# A helical minibinder on the loops of a cupin

The starting design is a 92-residue minibinder that lays helices 1 and 4 across surface loops of its target, a cupin-superfamily mannose-6-phosphate isomerase from Chloroflexota.

Target sequence, possibly a single domain: MSAYEESKIISKPWGQEQILVLGDRYVIKILTIFAGQGTSVQYHAYKDESVSLLSGEGTVLIYEDINVEPERIKLSHNNWVRLVPGRIHRMESNSGCQILEVSTPELDDVIRLVDPYSR

Starting binder: QSALEELQDMLRPHHEVERRIAEELGGPPEAQGYIAEAQAILARPATAENLREAINVMIALSEYLLSQTDEERDRRVLKVILGVVEAARASL

Backbone model:
């Protein structure tokens, strides 16, 4: 059996997700965020993930409280931001970016609090 | 879809998380009572009165579950649910 896996691309309103590895214990994705776009403000009930910058310019917003200004973490190749279950976050880019995401395999575990696309 | 219907749609995933945490904790009778009540109210039309009542039950359920678990993951998630539903109640 080949060790090679073909990736899947999933379009999103803010860009796309490319699933590179879909394992029983972990998932690896590349998130593409188009210039001027961002994800919803969201959290995961079970999914535990970490993200880092692969290319371009991106920022992770961390909310301790949805009603308070978030901490803004500018991503770089040398930092990883841990998005544990319950950590409210948003990822955005002014000029576009690709973000590397490693996570546990809970697919579709996204709870959106603020959706800029009215979903 | 109205703003109240959007709020109702937002509450349902949060209640589903409460329900699953209760199930992981063995489905204690107090939690089962709150779950049945919240589900019944969330099945009604999305009026301000019905949503306020659903939120109050969801708060009671999350507070009960917080008293029952030491799991850090569950506690972080329950606190998020409380913050979100309390803000929603204030907006009504």
């Amino acid at each position: 059996m080949s060790a090679y896996e073909e990736s899947k691309i999933i379009s999103k309103p803010w860009g796309q997700e490319q699933i590179l590895v879909l394992g029983d214990r972990y998932v690896i994705k590349i998130l593409t965020i188009f210039a001027g776009q961002g994800t919803s403000v969201q959290y995961h009930a079970y999914k535990d993930e970490s993200v880092s910058l692969l290319s371009g310019e991106g920022t992770v917003l961390i909310y301790e409280d949805i009603n308070v200004e978030p901490e803004r973490i500018k991503l770089s190749h040398n930092n990883w931001v841990r998005l544990v279950p319950g950590r409210i976050h948003r990822m955005e880019s002014n000029s576009g970016c690709q973000i590397l995401e490693v996570s546990t395999p809970e697919l579709d575990d996204v709870i959106r609090l603020v959706d800029p696309y009215s979903r | 879809q109205s703003a109240l219907e959007e709020l109702q749609d937002m509450l349902r995933p949060h209640h589903e998380v409460e329900r699953r945490i209760a199930e992981e904790l063995g489905g204690p009778p107090e939690a089962q009572g709150y779950i049945a009540e919240a589900q019944a109210i969330l099945a009604r039309p999305a009026t301000a009165e019905n949503l306020r009542e659903a939120i109050n039950v969801m708060i009671a359920l999350s507070e009960y579950l917080l008293s029952q678990t030491d799991e850090e993951r569950d506690r972080r998630v329950l606190k998020v649910i409380l913050g979100v539903v309390e803000a929603a109640r204030a907006s009504l």

From helix 1, His14, Val17 and Glu24 reach a patch formed by target Tyr43, Ala45, Tyr46 and Ile111. From helix 4, Arg73, Arg76, Val77 and Val80 gather around the target loop containing Pro85 and Gly86, while binder Val84 meets target Leu113.

All structures here are computed, and every change in binding is a prediction rather than a measurement. Each variant is compared with its parent, the best design so far.

## Around target Tyr43 and Pro85

Mutating binder isoleucine 81 to glutamate decreases predicted affinity. Isoleucine only grazes target Tyr43, whereas glutamate hydrogen-bonds to it. The bond may not repay the cost of partly removing a charge from water.

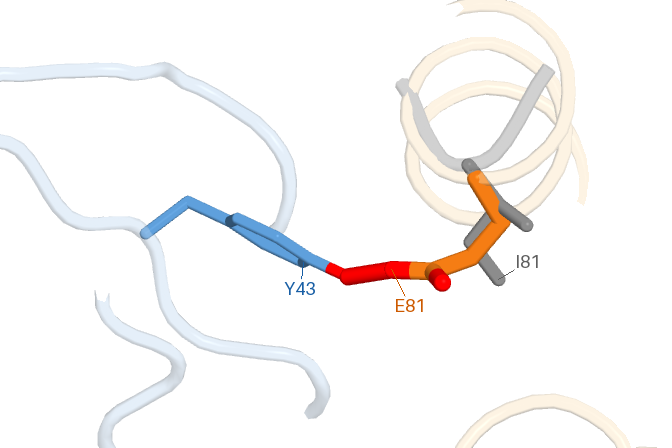
Isoleucine 81 to glutamate beside target Tyr43, with the old side chain gray, the new one orange and the target blue. Throughout, dashed lines are the polar contacts of just the one model drawn; the discussion ignores those that don't recur across predictions.

Changing methionine 10 to isoleucine together with arginine 73 to isoleucine has a strongly negative predicted effect. In the parent, Met10 has no stable target contact, while Arg73 lies against target Tyr46 and Pro85. The variant cannot be placed reliably; lost arginine packing is a plausible cause, but the mutations are not separated.

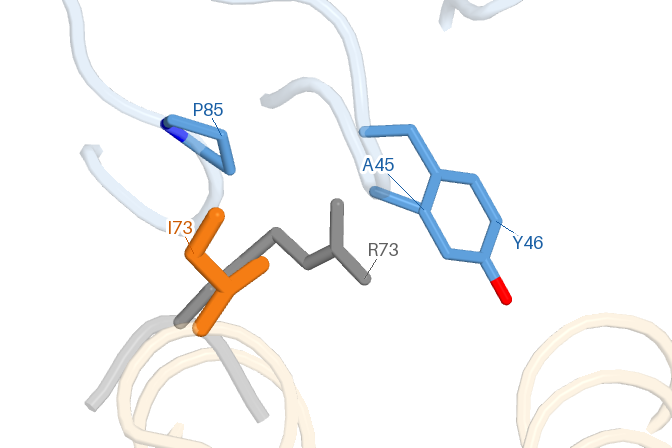
Arginine 73 to isoleucine, with target Ala45, Tyr46 and Pro85.

With histidine 14 to glutamine, the modelled interface deteriorates sharply. The binder's histidine hydrogen-bonds to target Tyr43 and fits against both that ring and Ile111. Glutamine can also form hydrogen bonds, yet yields no dependable binding mode, suggesting that the flat imidazole shape matters.

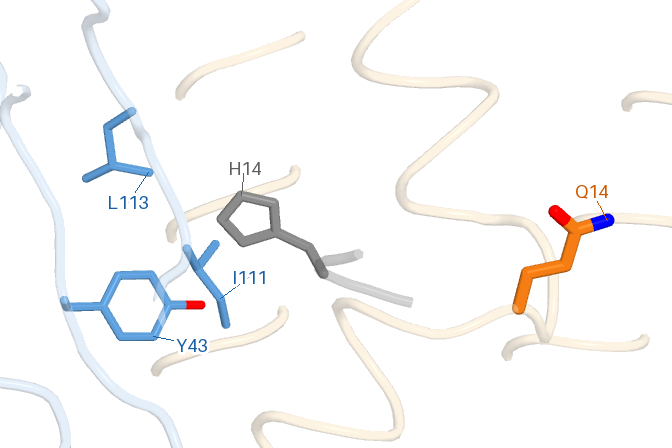
Histidine 14 to glutamine, overlaid on the parent's pose, with target Tyr43, Ile111 and Leu113.

The calculation heavily disfavors histidine 14 to alanine combined with arginine 76 to lysine. The parent's Arg76 touches target Val84 and hydrogen-bonds to the backbone of Pro85. The variant, whose placement is uncertain, lacks both the histidine ring and arginine's planar guanidinium group; either loss could be responsible.

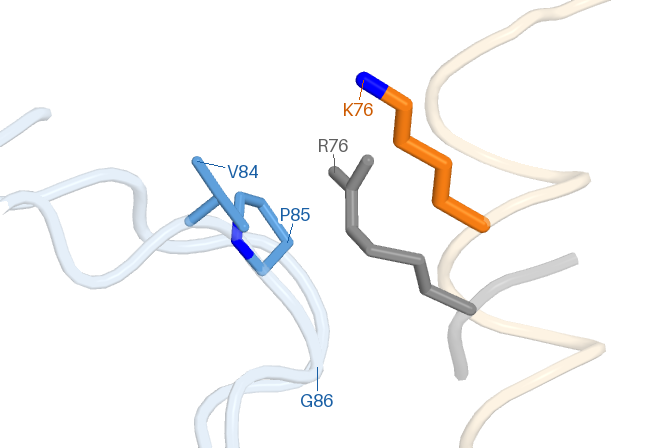
Arginine 76 to lysine, with target Val84, Pro85 and Gly86.

Arginine 76 to tyrosine, on its own, is far inferior by the score. No trustworthy complex emerges. A rigid phenol probably cannot reproduce the way flexible arginine reaches the backbone carbonyl of target Pro85.

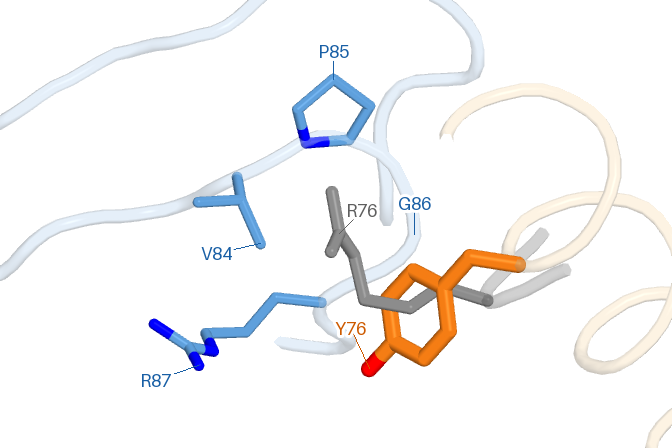
Arginine 76 to tyrosine beside the target loop from Val84 to Arg87.

Changing valine 77 to tryptophan greatly decreases predicted affinity. The binder's valine nestles against target Ala45 and Pro85. Tryptophan leaves the docking unresolved, perhaps because its large indole cannot fit where the helix approaches these loops.

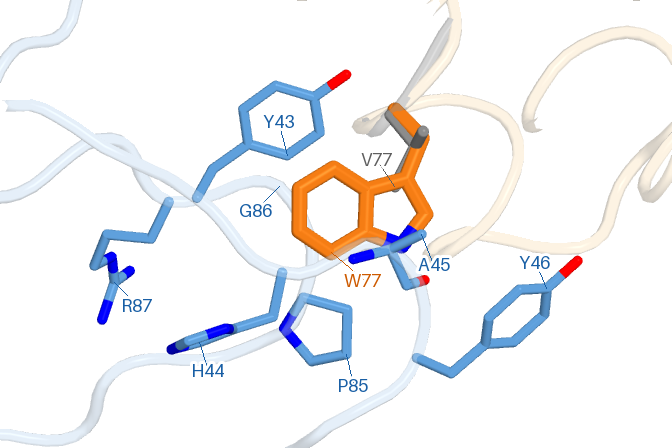
Valine 77 to tryptophan, overlaid on the parent's pose, with target residues including Ala45 and Pro85.

## Beside target Tyr46

For glutamate 24 to leucine, the predicted effect is strongly negative. Binder Glu24 both rests against target Tyr46 and hydrogen-bonds to it. Leucine cannot make that bond, which may explain why the model finds no convincing arrangement.

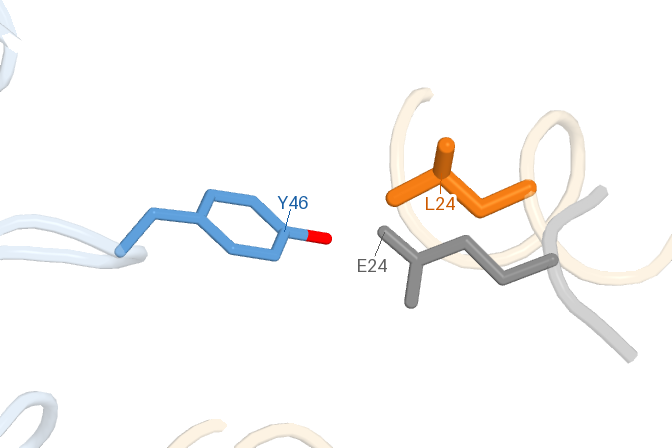
Glutamate 24 to leucine beside target Tyr46.

Arginine 73 to glutamine is disfavored by the calculation. Glutamine retains contact with target Pro85 but loses Tyr46, and binder Glu24 also loses its hydrogen bond to that tyrosine. A new contact between binder Arg76 and target Gly86 does not compensate. The long Arg73 side chain may help position the tyrosine for Glu24.

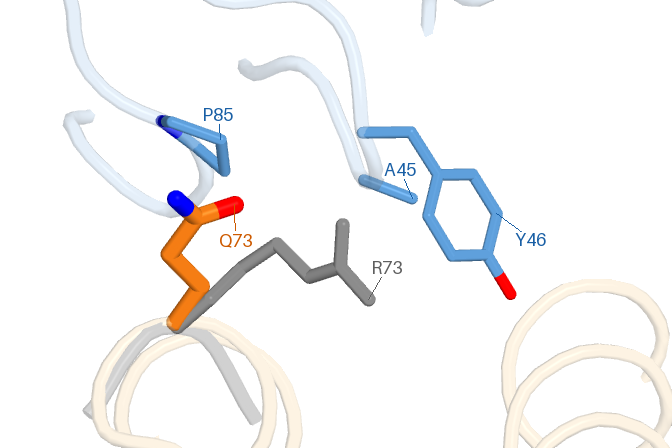
Arginine 73 to glutamine, with target Ala45, Tyr46 and Pro85.

Pairing histidine 14 to valine with glutamate 24 to tryptophan makes the modelled interface deteriorate severely. The hydrogen-bond partners of target Tyr43 and Tyr46 are replaced at once. The resulting geometry is unreliable, and neither mutation can be singled out.

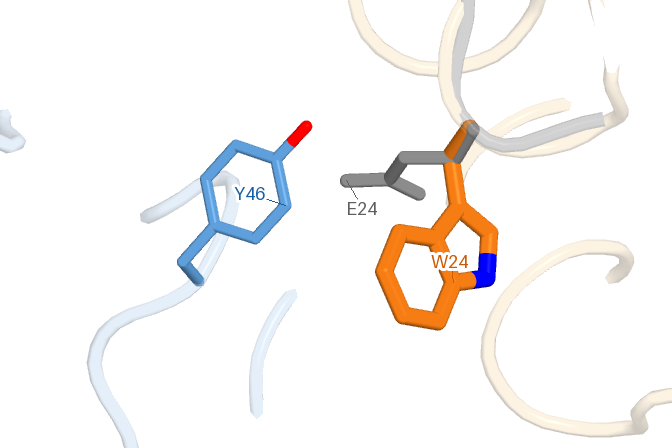
Glutamate 24 to tryptophan, overlaid on the parent's pose, beside target Tyr46.

## The target's Ile66 loop and tyrosine patch

With glutamate 6 to asparagine and glycine 83 to glutamine, predicted affinity increases. Binder position 6 makes no persistent target contact in either form. Gln83, however, reaches target Asp65 and Ile66 and hydrogen-bonds to the Ile66 backbone, where glycine had no lasting contact. This extension of the interface is the likelier cause. Both mutations are carried into the new parent.

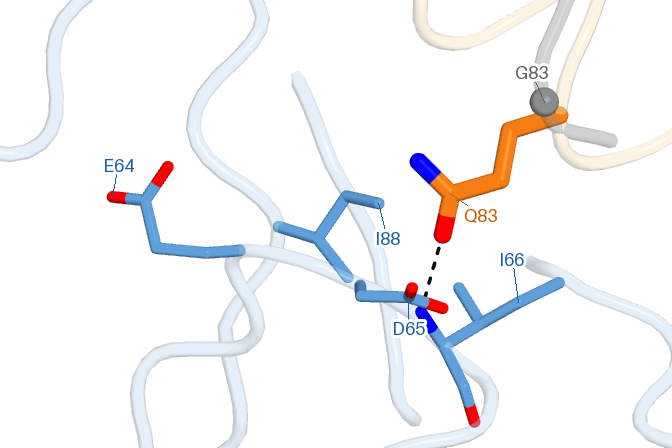
Glycine 83 to glutamine, with target Glu64, Asp65, Ile66 and Ile88.

A variant carrying arginine 20 to proline and isoleucine 21 to arginine is far inferior by the score. In the parent, Arg20 leans on target Tyr46 and Ile21 just brushes it. The variant has no well-defined placement. Proline, lacking a backbone amide hydrogen, may disrupt helix 1, though the new charge at position 21 could also contribute.

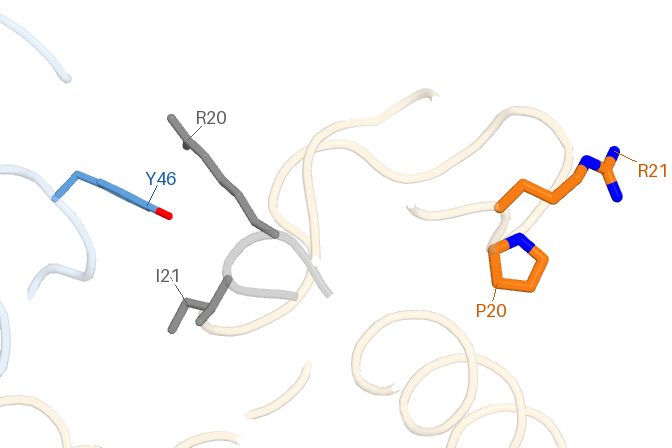
Arginine 20 to proline and isoleucine 21 to arginine, overlaid on the parent's pose, beside target Tyr46.

Histidine 14 to glutamine, now made in the new parent, again has a large negative predicted effect. Docking is once more uncertain, so the added contacts of binder Gln83 apparently cannot replace those of histidine with target Tyr43 and Ile111.

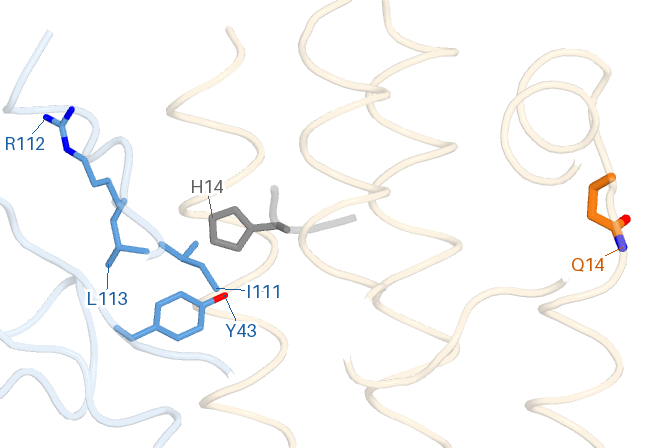
Histidine 14 to glutamine, overlaid on the parent's pose, with target Tyr43 and Ile111 through Leu113.

Mutating glutamine 83 to serine decreases predicted affinity. Serine only skims target Asp65 and Ile66, and the backbone hydrogen bond disappears; binder Val17 also loses contact with target Ile111. Although polar, serine seems too short to span the gap.

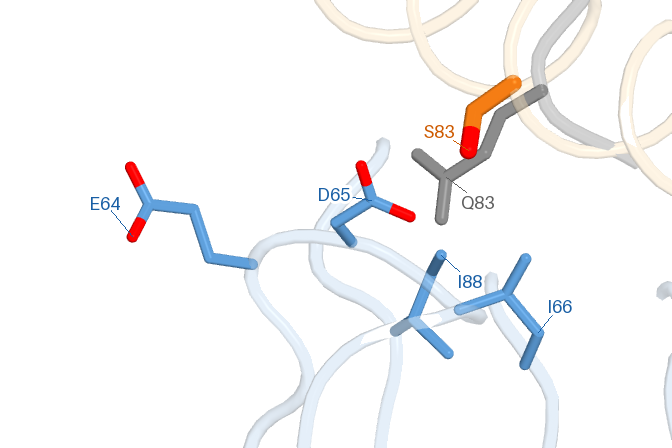
Glutamine 83 to serine, with target Glu64, Asp65, Ile66 and Ile88.

## Along binder helix 4

Changing binder valine 84 to glutamine and serine 91 to arginine leaves predicted affinity essentially unchanged. Gln84 contacts target Leu113 as valine does, and position 91 has no consistent target partner either way. Binder Gln83 loses its packing and hydrogen bond with target Ile66; the contacts do not explain why this costs so little. The parent is retained.

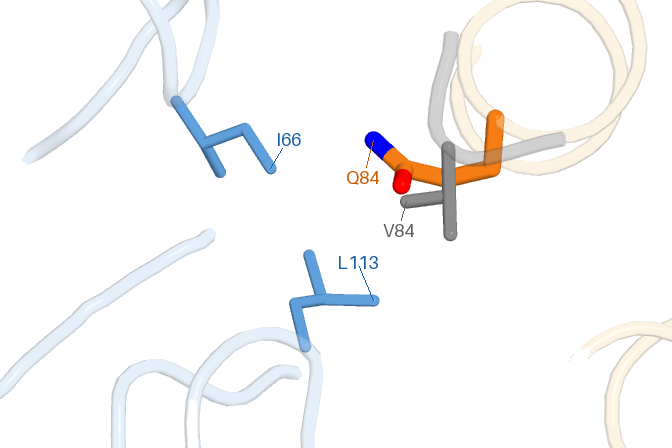
Binder valine 84 to glutamine, with target Ile66 and Leu113.

The calculation disfavors glutamine 83 to glycine. The contacts with target Asp65 and Ile66 vanish. Because binder Asn6 remains, this reversion isolates position 83 and supports crediting glutamine for the earlier gain.

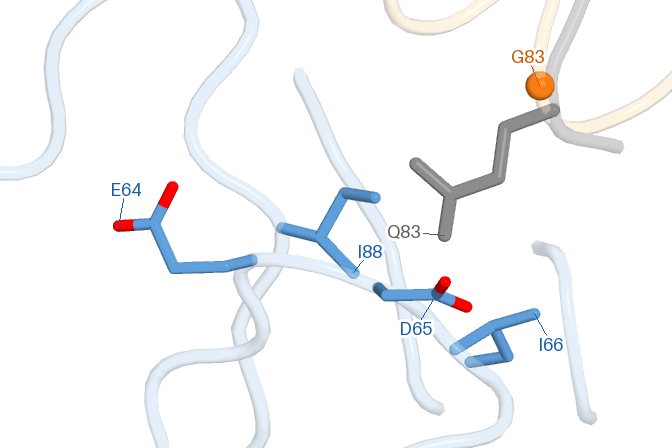
Glutamine 83 to glycine, with target Glu64, Asp65, Ile66 and Ile88.

With valine 80 to threonine, the modelled interface improves greatly. Threonine preserves valine's contacts with target Tyr43, Gly86 and Ile88 and adds a hydrogen bond to the Gly86 backbone. Binder Met10 also gains contact with target Leu113. Exchanging a methyl for a hydroxyl probably satisfies a backbone polar group while keeping nearly the same shape. The mutation is kept.

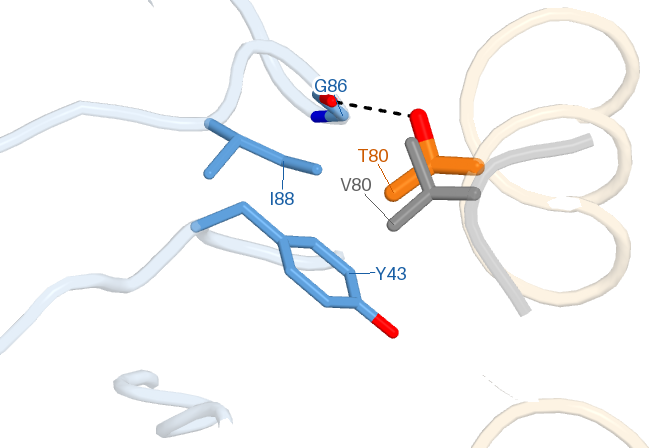
Valine 80 to threonine, with target Tyr43, Gly86 and Ile88.

## The interface as a whole

The best design combines glutamate 6 to asparagine, valine 80 to threonine and glycine 83 to glutamine. It is far superior to the start by the score, and its interface is confidently predicted.

Final binder: QSALENLQDMLRPHHEVERRIAEELGGPPEAQGYIAEAQAILARPATAENLREAINVMIALSEYLLSQTDEERDRRVLKTILQVVEAARASL

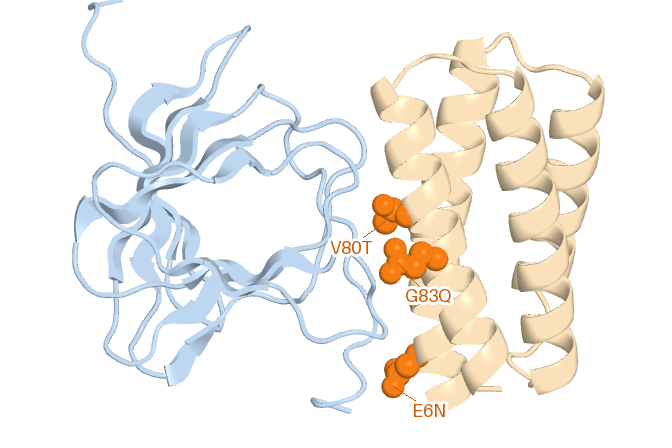
The final complex, with the target pale blue, the binder pale orange and side chains that differ from the start as orange spheres.

The predictions favor a binder that engages both target tyrosines: histidine at position 14 for Tyr43, and glutamate at 24 with arginine at 73 for Tyr46. They also favor polar side chains sized to reach the target's loop backbone. Arginine at 76 bonds to Pro85, threonine at 80 to Gly86, and glutamine at 83 to Ile66 and, in the final model, Glu64. Compact valine suits binder position 77, while position 84 appears more tolerant.

The calculation argues against great bulk at binder position 77, tyrosine at 76, leucine at 24, glutamate at 81, shorter side chains at 73 or 83, replacing His14 and, less certainly, proline within helix 1. On this surface, the favored hydrogen bonds reach the target's backbone while leaving existing packing intact.